# Side-chain preferences of a minibinder against a TPM domain-containing protein

The target is a bacterial TPM domain-containing protein, possibly a single domain of it.

Target sequence: MKLFLFFFSLGLLPFPLQAGENPRVRNLRDLPAFRVLVEHLTPDARQAGISEEAIESQVRANFRKFLPHISLEEREGPSIYIRIVLHKRKAEDLYYGMIGLSIDRPVMVLSSKGDFPTLSQVWERTAVFSGRDPLLGVFEILARLLNQLIEDLKAANPPPR

Its site is largely helical, with a hydrophobic patch bordered by polar and charged residues. An 87-residue minibinder meets this surface through its first and third helices.

Starting binder sequence: MDDDAKERLRESFARLMALAGAVANLSDEIDEARAAELRRRLEELERAVEREAREPGLSPELRRGIEFLLEQLEIYLEQVDPPRRRR

All structures and binding effects described here are computational predictions rather than measurements. Each design introduces mutations into the best binder so far, called the reference.

## The hydrophobic patch and its neighbouring helix

With serine in place of Met17 and tyrosine in place of Ala24, the binder's predicted hold on the target loosens greatly. In the reference, Met17 rests against target Ala54 and Phe139, and Ala24 against target Ser57. The variant cannot be placed reliably, so lost hydrophobic contact and added bulk both remain possible causes.

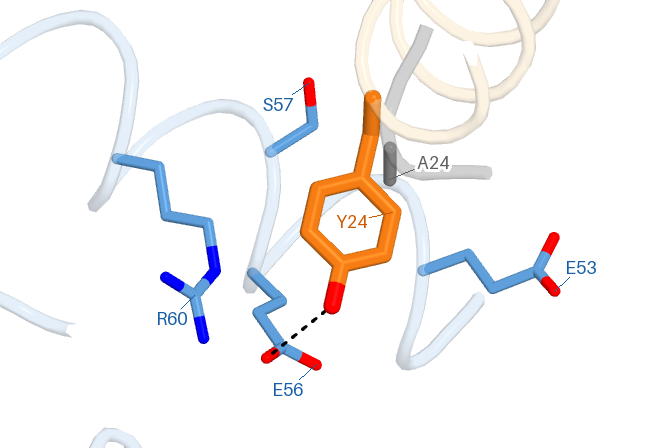
Tyrosine (new, orange) in place of Ala24 (old, gray), with target Glu53, Glu56, Ser57 and Arg60 in blue. Throughout, dashed lines are the polar contacts of just the one model drawn; the text counts only contacts that most of the models share.

After alanine is put in place of Met17, phenylalanine in place of Ala24, isoleucine in place of Leu77 and glutamate in place of Gln79, the binder is expected to bind far more loosely. Positions 17 and 24 change together again, now alongside Gln79, which hydrogen-bonds to target Arg64 in the reference; Leu77 has no lasting contact. No dependable complex emerges to separate these effects.

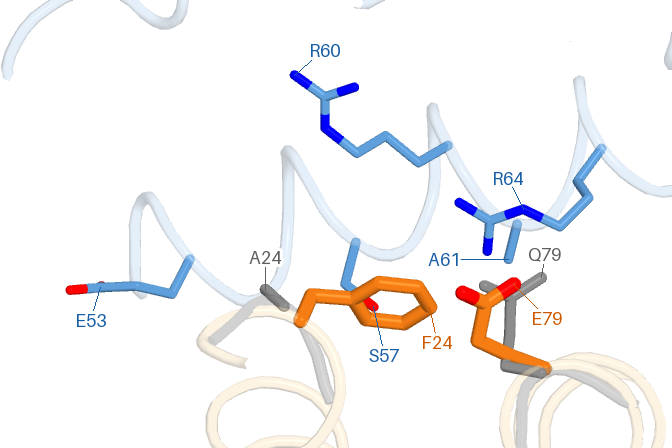
Phenylalanine in place of Ala24 and glutamate in place of Gln79, overlaid on the reference pose near target Ser57, Ala61 and Arg64.

The variant with glutamate in place of Met17 and alanine in place of Glu74 shows much poorer predicted binding. Glu74 only grazes target Lys65, so the likelier cost is a charge beside target Phe139, where a carboxylate would shed water with little compensation. This is an inference, since the variant's placement is uncertain.

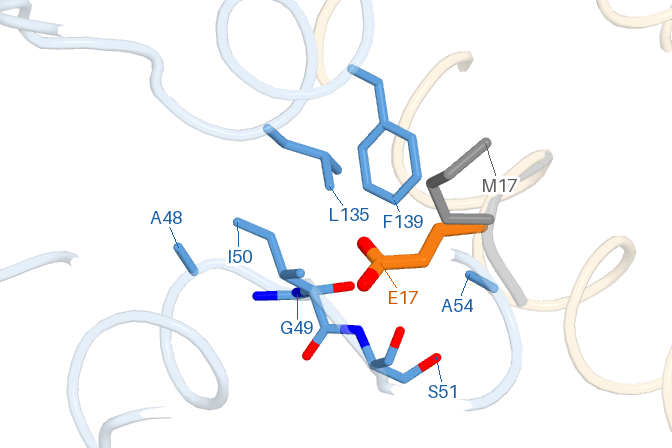
Glutamate in place of Met17, overlaid on the reference pose near target Ala54, Leu135 and Phe139.

With methionine in place of Phe13 and leucine in place of Ile75, predicted affinity goes up. Met13 keeps the ring's contacts with target Leu135, Leu136 and Phe139, while Leu75 extends beyond target Ala61 to Asn62 and Lys65. Methionine's flexibility or leucine's more distant branch point may improve the fit. Both mutations enter the reference.

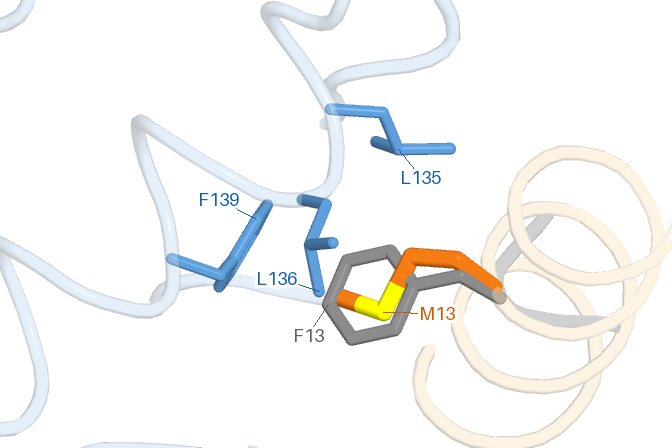
Methionine in place of Phe13, beside target Leu135, Leu136 and Phe139.

## The target loop around Asp133

With tyrosine in place of Arg10, glycine in place of Ala14, valine in place of Glu78 and lysine in place of Arg85, the modelled hold loosens sharply. Salt bridges from Arg10 to target Asp133 and from Glu78 to target Lys65 disappear, and Leu75 leaves target Ala61. Tyr10 meets target Leu135 and hydrogen-bonds to the backbone of target Ala48, but the new contacts apparently fail to compensate. Glycine may also destabilize the first helix.

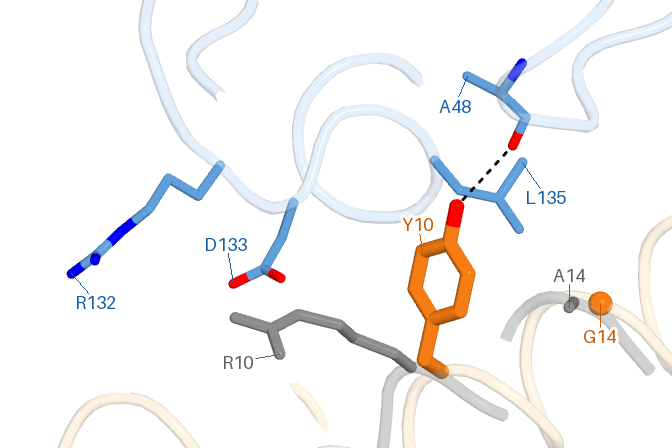
Tyrosine in place of Arg10 and glycine in place of Ala14, near target Ala48, Asp133 and Leu135.

After glutamate is put in place of Asp3 and arginine in place of Lys6, the binder is predicted to bind more tightly. Position 3 stays out of the interface, but Arg6 forms a salt bridge with target Asp133 that lysine did not, plausibly through its longer reach. Binder Gln79 also gains a hydrogen bond to the backbone of target Ala61. Both mutations are carried forward.

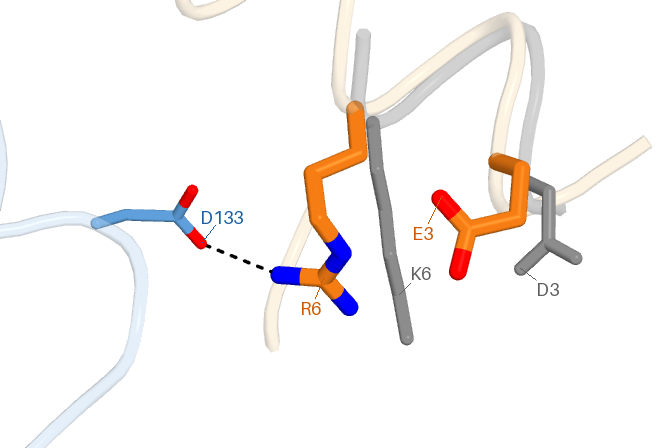
Arginine in place of Lys6 and glutamate in place of Asp3, with target Asp133.

## The target surfaces around Phe139 and Ser57

The variant with glutamine in place of Glu61 and leucine in place of Phe68 shows far poorer computed binding. In the reference, Phe68 lies across target Leu136, Phe139, Glu140 and Ala143. Neutralizing binder Glu61 should ease repulsion from target Asp133, so suspicion falls on the lost ring, although there is no trustworthy model of the variant to confirm it.

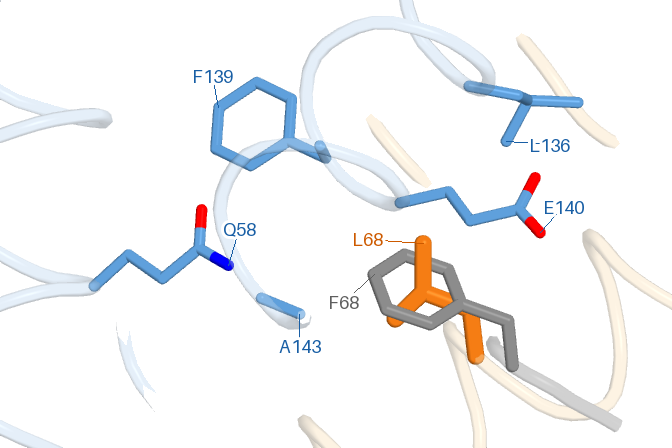
Leucine in place of Phe68, among target Leu136, Phe139, Glu140 and Ala143.

With alanine in place of Gly21, histidine in place of Ala24 and alanine in place of Val49, expected affinity rises. His24 reaches target Glu53 and Glu56 as well as Ser57, a polar setting that may suit imidazole. Ala21 brushes the target and may steady its own helix, while binder position 49 has no regular contact. Ala20 gains target Ala54, though Met17 loses it and Met13 loses target Phe139. All three mutations join the reference.

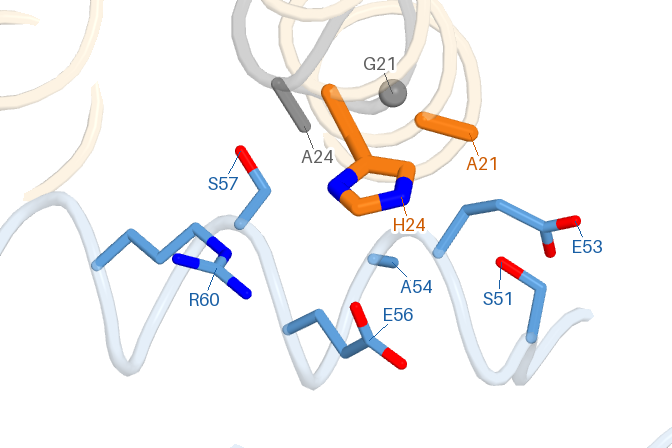
Histidine in place of Ala24 and alanine in place of Gly21, near target Glu53, Ala54, Glu56 and Ser57.

With leucine in place of Phe68 and isoleucine in place of Leu75, the predicted hold weakens greatly. Leu68 retains target Phe139 and Glu140 but loses Leu136 and Ala143, and Ile75 meets only target Ala61. The binder's Met13 and Met17 gain some contact, seemingly too little to offset the sparser packing of the third helix.

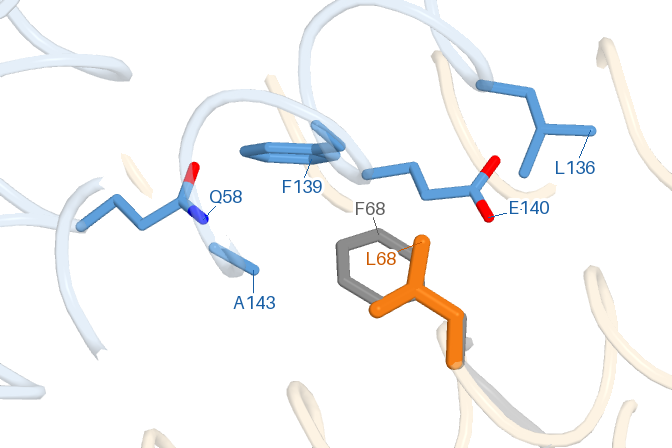
Leucine in place of Phe68, with target Gln58, Leu136, Phe139, Glu140 and Ala143.

After tryptophan is put in place of Glu3, tyrosine in place of Arg6, arginine in place of Gly65 and leucine in place of Phe68, the binder is predicted to bind much more loosely. The design gives up both the Arg6 salt bridge and the Phe68 ring, and arginine could crowd target Leu136 and Glu140, which binder Gly65 skims. Without a credible bound arrangement, the blame cannot be apportioned.

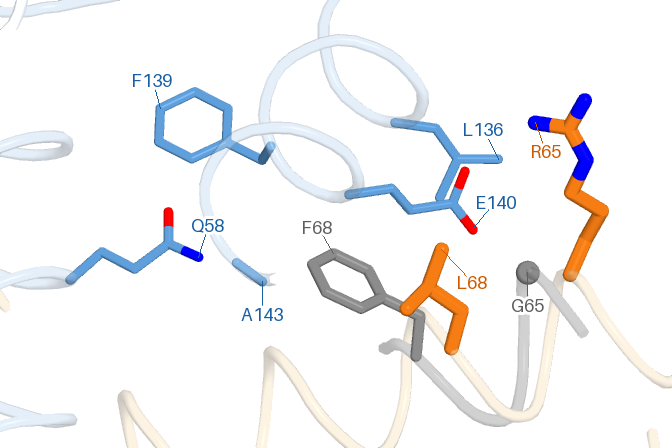
Leucine in place of Phe68 and arginine in place of Gly65, overlaid on the reference pose near target Leu136, Phe139 and Glu140.

## The helical face around target Gln58 and its margins

The variant with asparagine in place of Met17, phenylalanine in place of Tyr76 and asparagine in place of Gln79 shows essentially unchanged predicted binding. Asn17 trades contact with target Phe139 for a hydrogen bond to the backbone of target Gly49. Phe76 leans against target Gln58 instead of hydrogen-bonding to it, and Asn79 makes a backbone hydrogen bond with target Arg64. Gains and losses may cancel, and the reference stands.

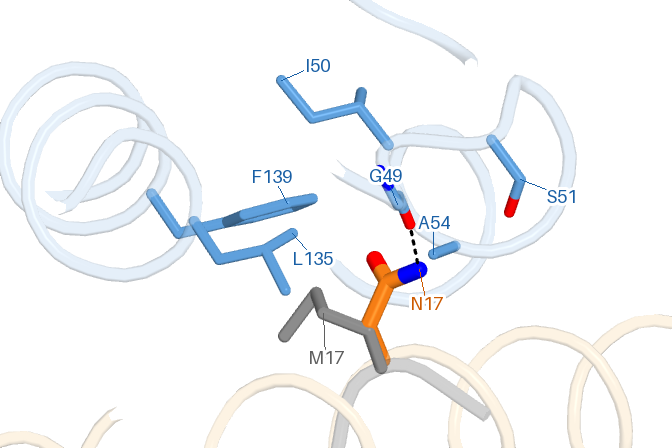
Asparagine in place of Met17, near target Gly49, Leu135 and Phe139.

With isoleucine in place of Ala20 and asparagine in place of Tyr76, computed affinity goes down. Ile20 adds contact with target Gln58, and Asn76 hydrogen-bonds to the same residue, but the ring's coverage of target Ser57 and Ala61 is gone. A hydrogen bond here seems a poor substitute for aromatic surface.

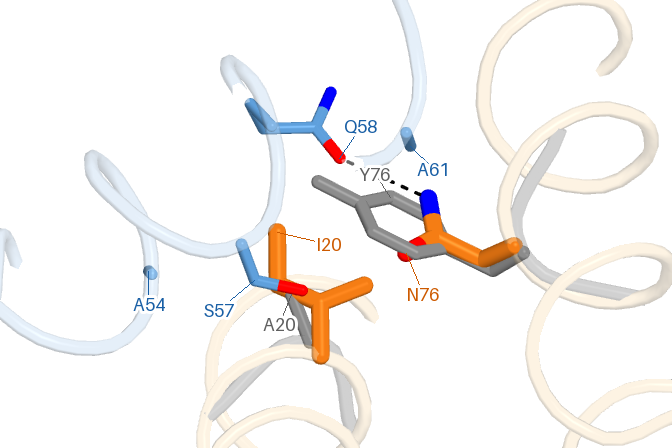
Isoleucine in place of Ala20 and asparagine in place of Tyr76, beside target Ala54, Ser57, Gln58 and Ala61.

With aspartate in place of Leu9 and valine in place of Phe68, the modelled hold slackens severely. Leu9 sits at the edge of target Leu136, an unpromising neighbour for a charge, and valine is probably too short to span the surface that Phe68 covers. Either could matter, as the variant's position on the target is unresolved.

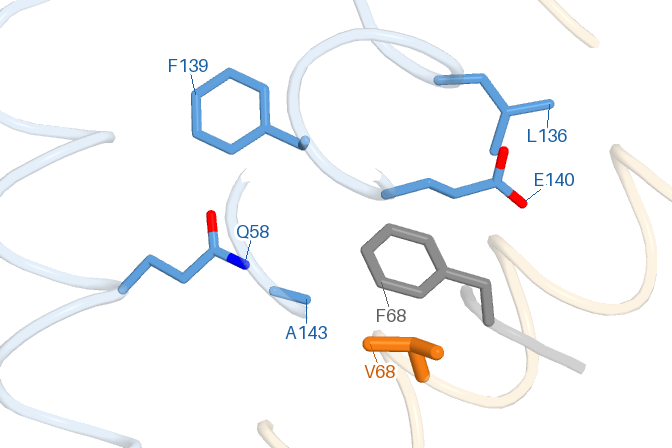
Valine in place of Phe68, overlaid on the reference pose near target Leu136, Phe139 and Ala143.

After serine is put in place of Met17, aspartate in place of Ser27, phenylalanine in place of Tyr76 and asparagine in place of Gln79, the binder is expected to bind more tightly. Ser17 hydrogen-bonds to the backbone of target Gly49 while keeping target Leu135 and, unlike Asn17, Phe139. Phe76 preserves the aromatic packing, Asn79 gains hydrogen bonds with target Arg64, and Met13 regains target Phe139; Asp27 has no persistent contact. All four mutations are kept. Serine's earlier poor showing may therefore reflect the accompanying Tyr24 or the different background.

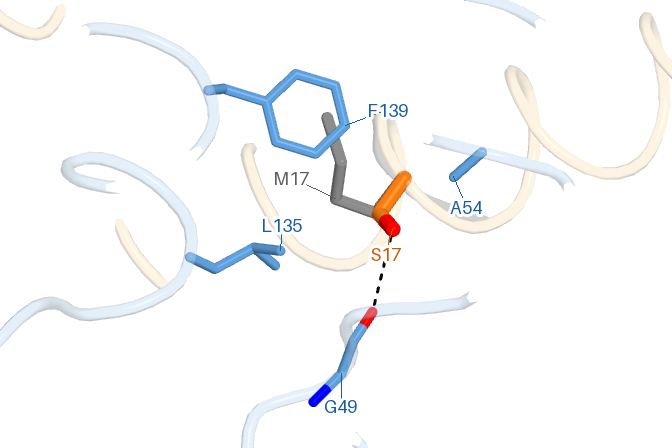
Serine in place of Met17, near target Gly49, Ala54, Leu135 and Phe139.

The variant with glutamine in place of Arg10, phenylalanine in place of His24 and arginine in place of Asn25 shows much poorer predicted binding. Glutamine cannot keep the salt bridge to target Asp133, nor phenylalanine the hydrogen bond that His24 now makes to target Glu56. Asn25 has only glancing contact with target Glu53. The lost polar interactions are plausible causes, but the new complex is too uncertain to interpret.

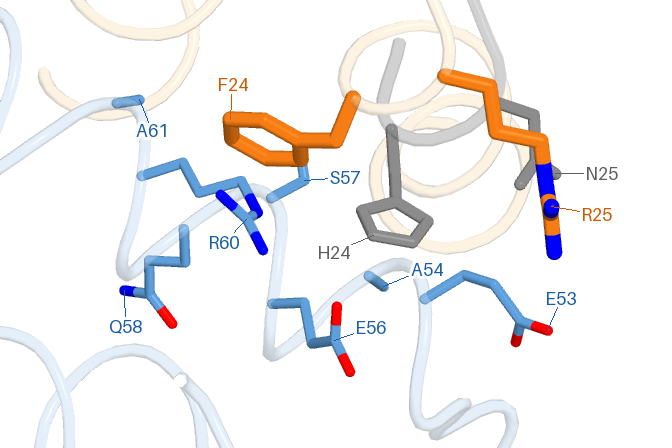
Phenylalanine in place of His24 and arginine in place of Asn25, overlaid on the reference pose near target Glu53, Glu56 and Ser57.

With phenylalanine in place of Ala20, isoleucine in place of Leu75, alanine in place of Phe76 and glutamine in place of Arg85, predicted affinity falls. Phe20 spreads onto target Ser57, Gln58 and Phe139, but Ala76 and Gln85 have no stable contact. Ile75 loses target Lys65, although binder Glu74 gains a salt bridge to it. The new ring apparently cannot repay what the third helix loses.

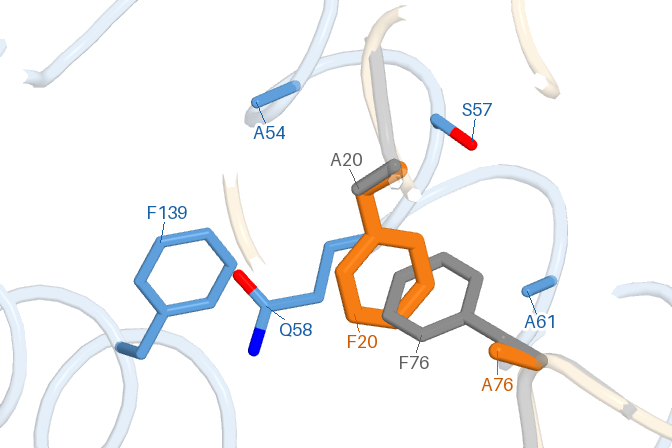
Phenylalanine in place of Ala20 and alanine in place of Phe76, near target Ser57, Gln58, Ala61 and Phe139.

## The interface as a whole

The best design, predicted to bind far better than the start, is the one that introduces Ser17, Asp27, Phe76 and Asn79. It inherits Glu3, Arg6, Met13, Ala21, His24, Ala49 and Leu75 from earlier references.

Final binder sequence: MDEDARERLRESMARLSALAAAVHNLDDEIDEARAAELRRRLEELERAAEREAREPGLSPELRRGIEFLLEQLELFLENVDPPRRRR

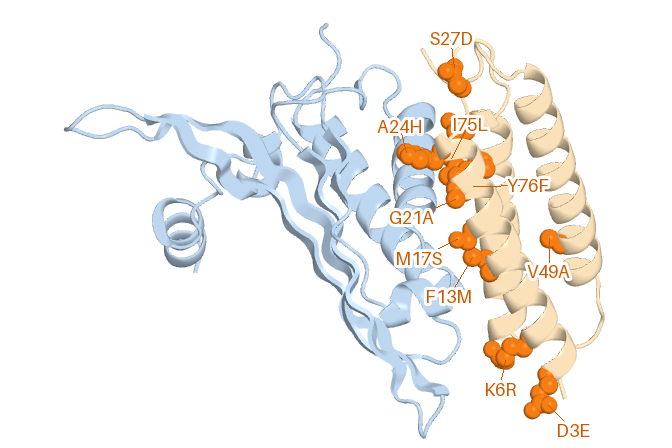
The final complex, with the target pale blue, the binder pale orange and side chains that differ from the start as orange spheres.

Because the mutations always come in groups, preferences at single positions are inferred. On the hydrophobic patch, the predictions favor binder Phe68 and a flexible, nonpolar Met13, with a small, neutral Ser17 reaching the adjacent target backbone. Along the neighbouring target helix, they favor binder Leu75, an aromatic ring at 76, alanines at 20 and 21, and a polar His24. At the margins, they favor binder Arg6 and Arg10 against target Asp133, binder Glu78 against target Lys65, and binder Asn79 against target Arg64.

The predictions disfavor binders that shrink the ring at 68 or 76, return to isoleucine at 75, put acidic residues at 9 or 17, carry phenylalanine or tyrosine at 24, or surrender the flanking salt bridges.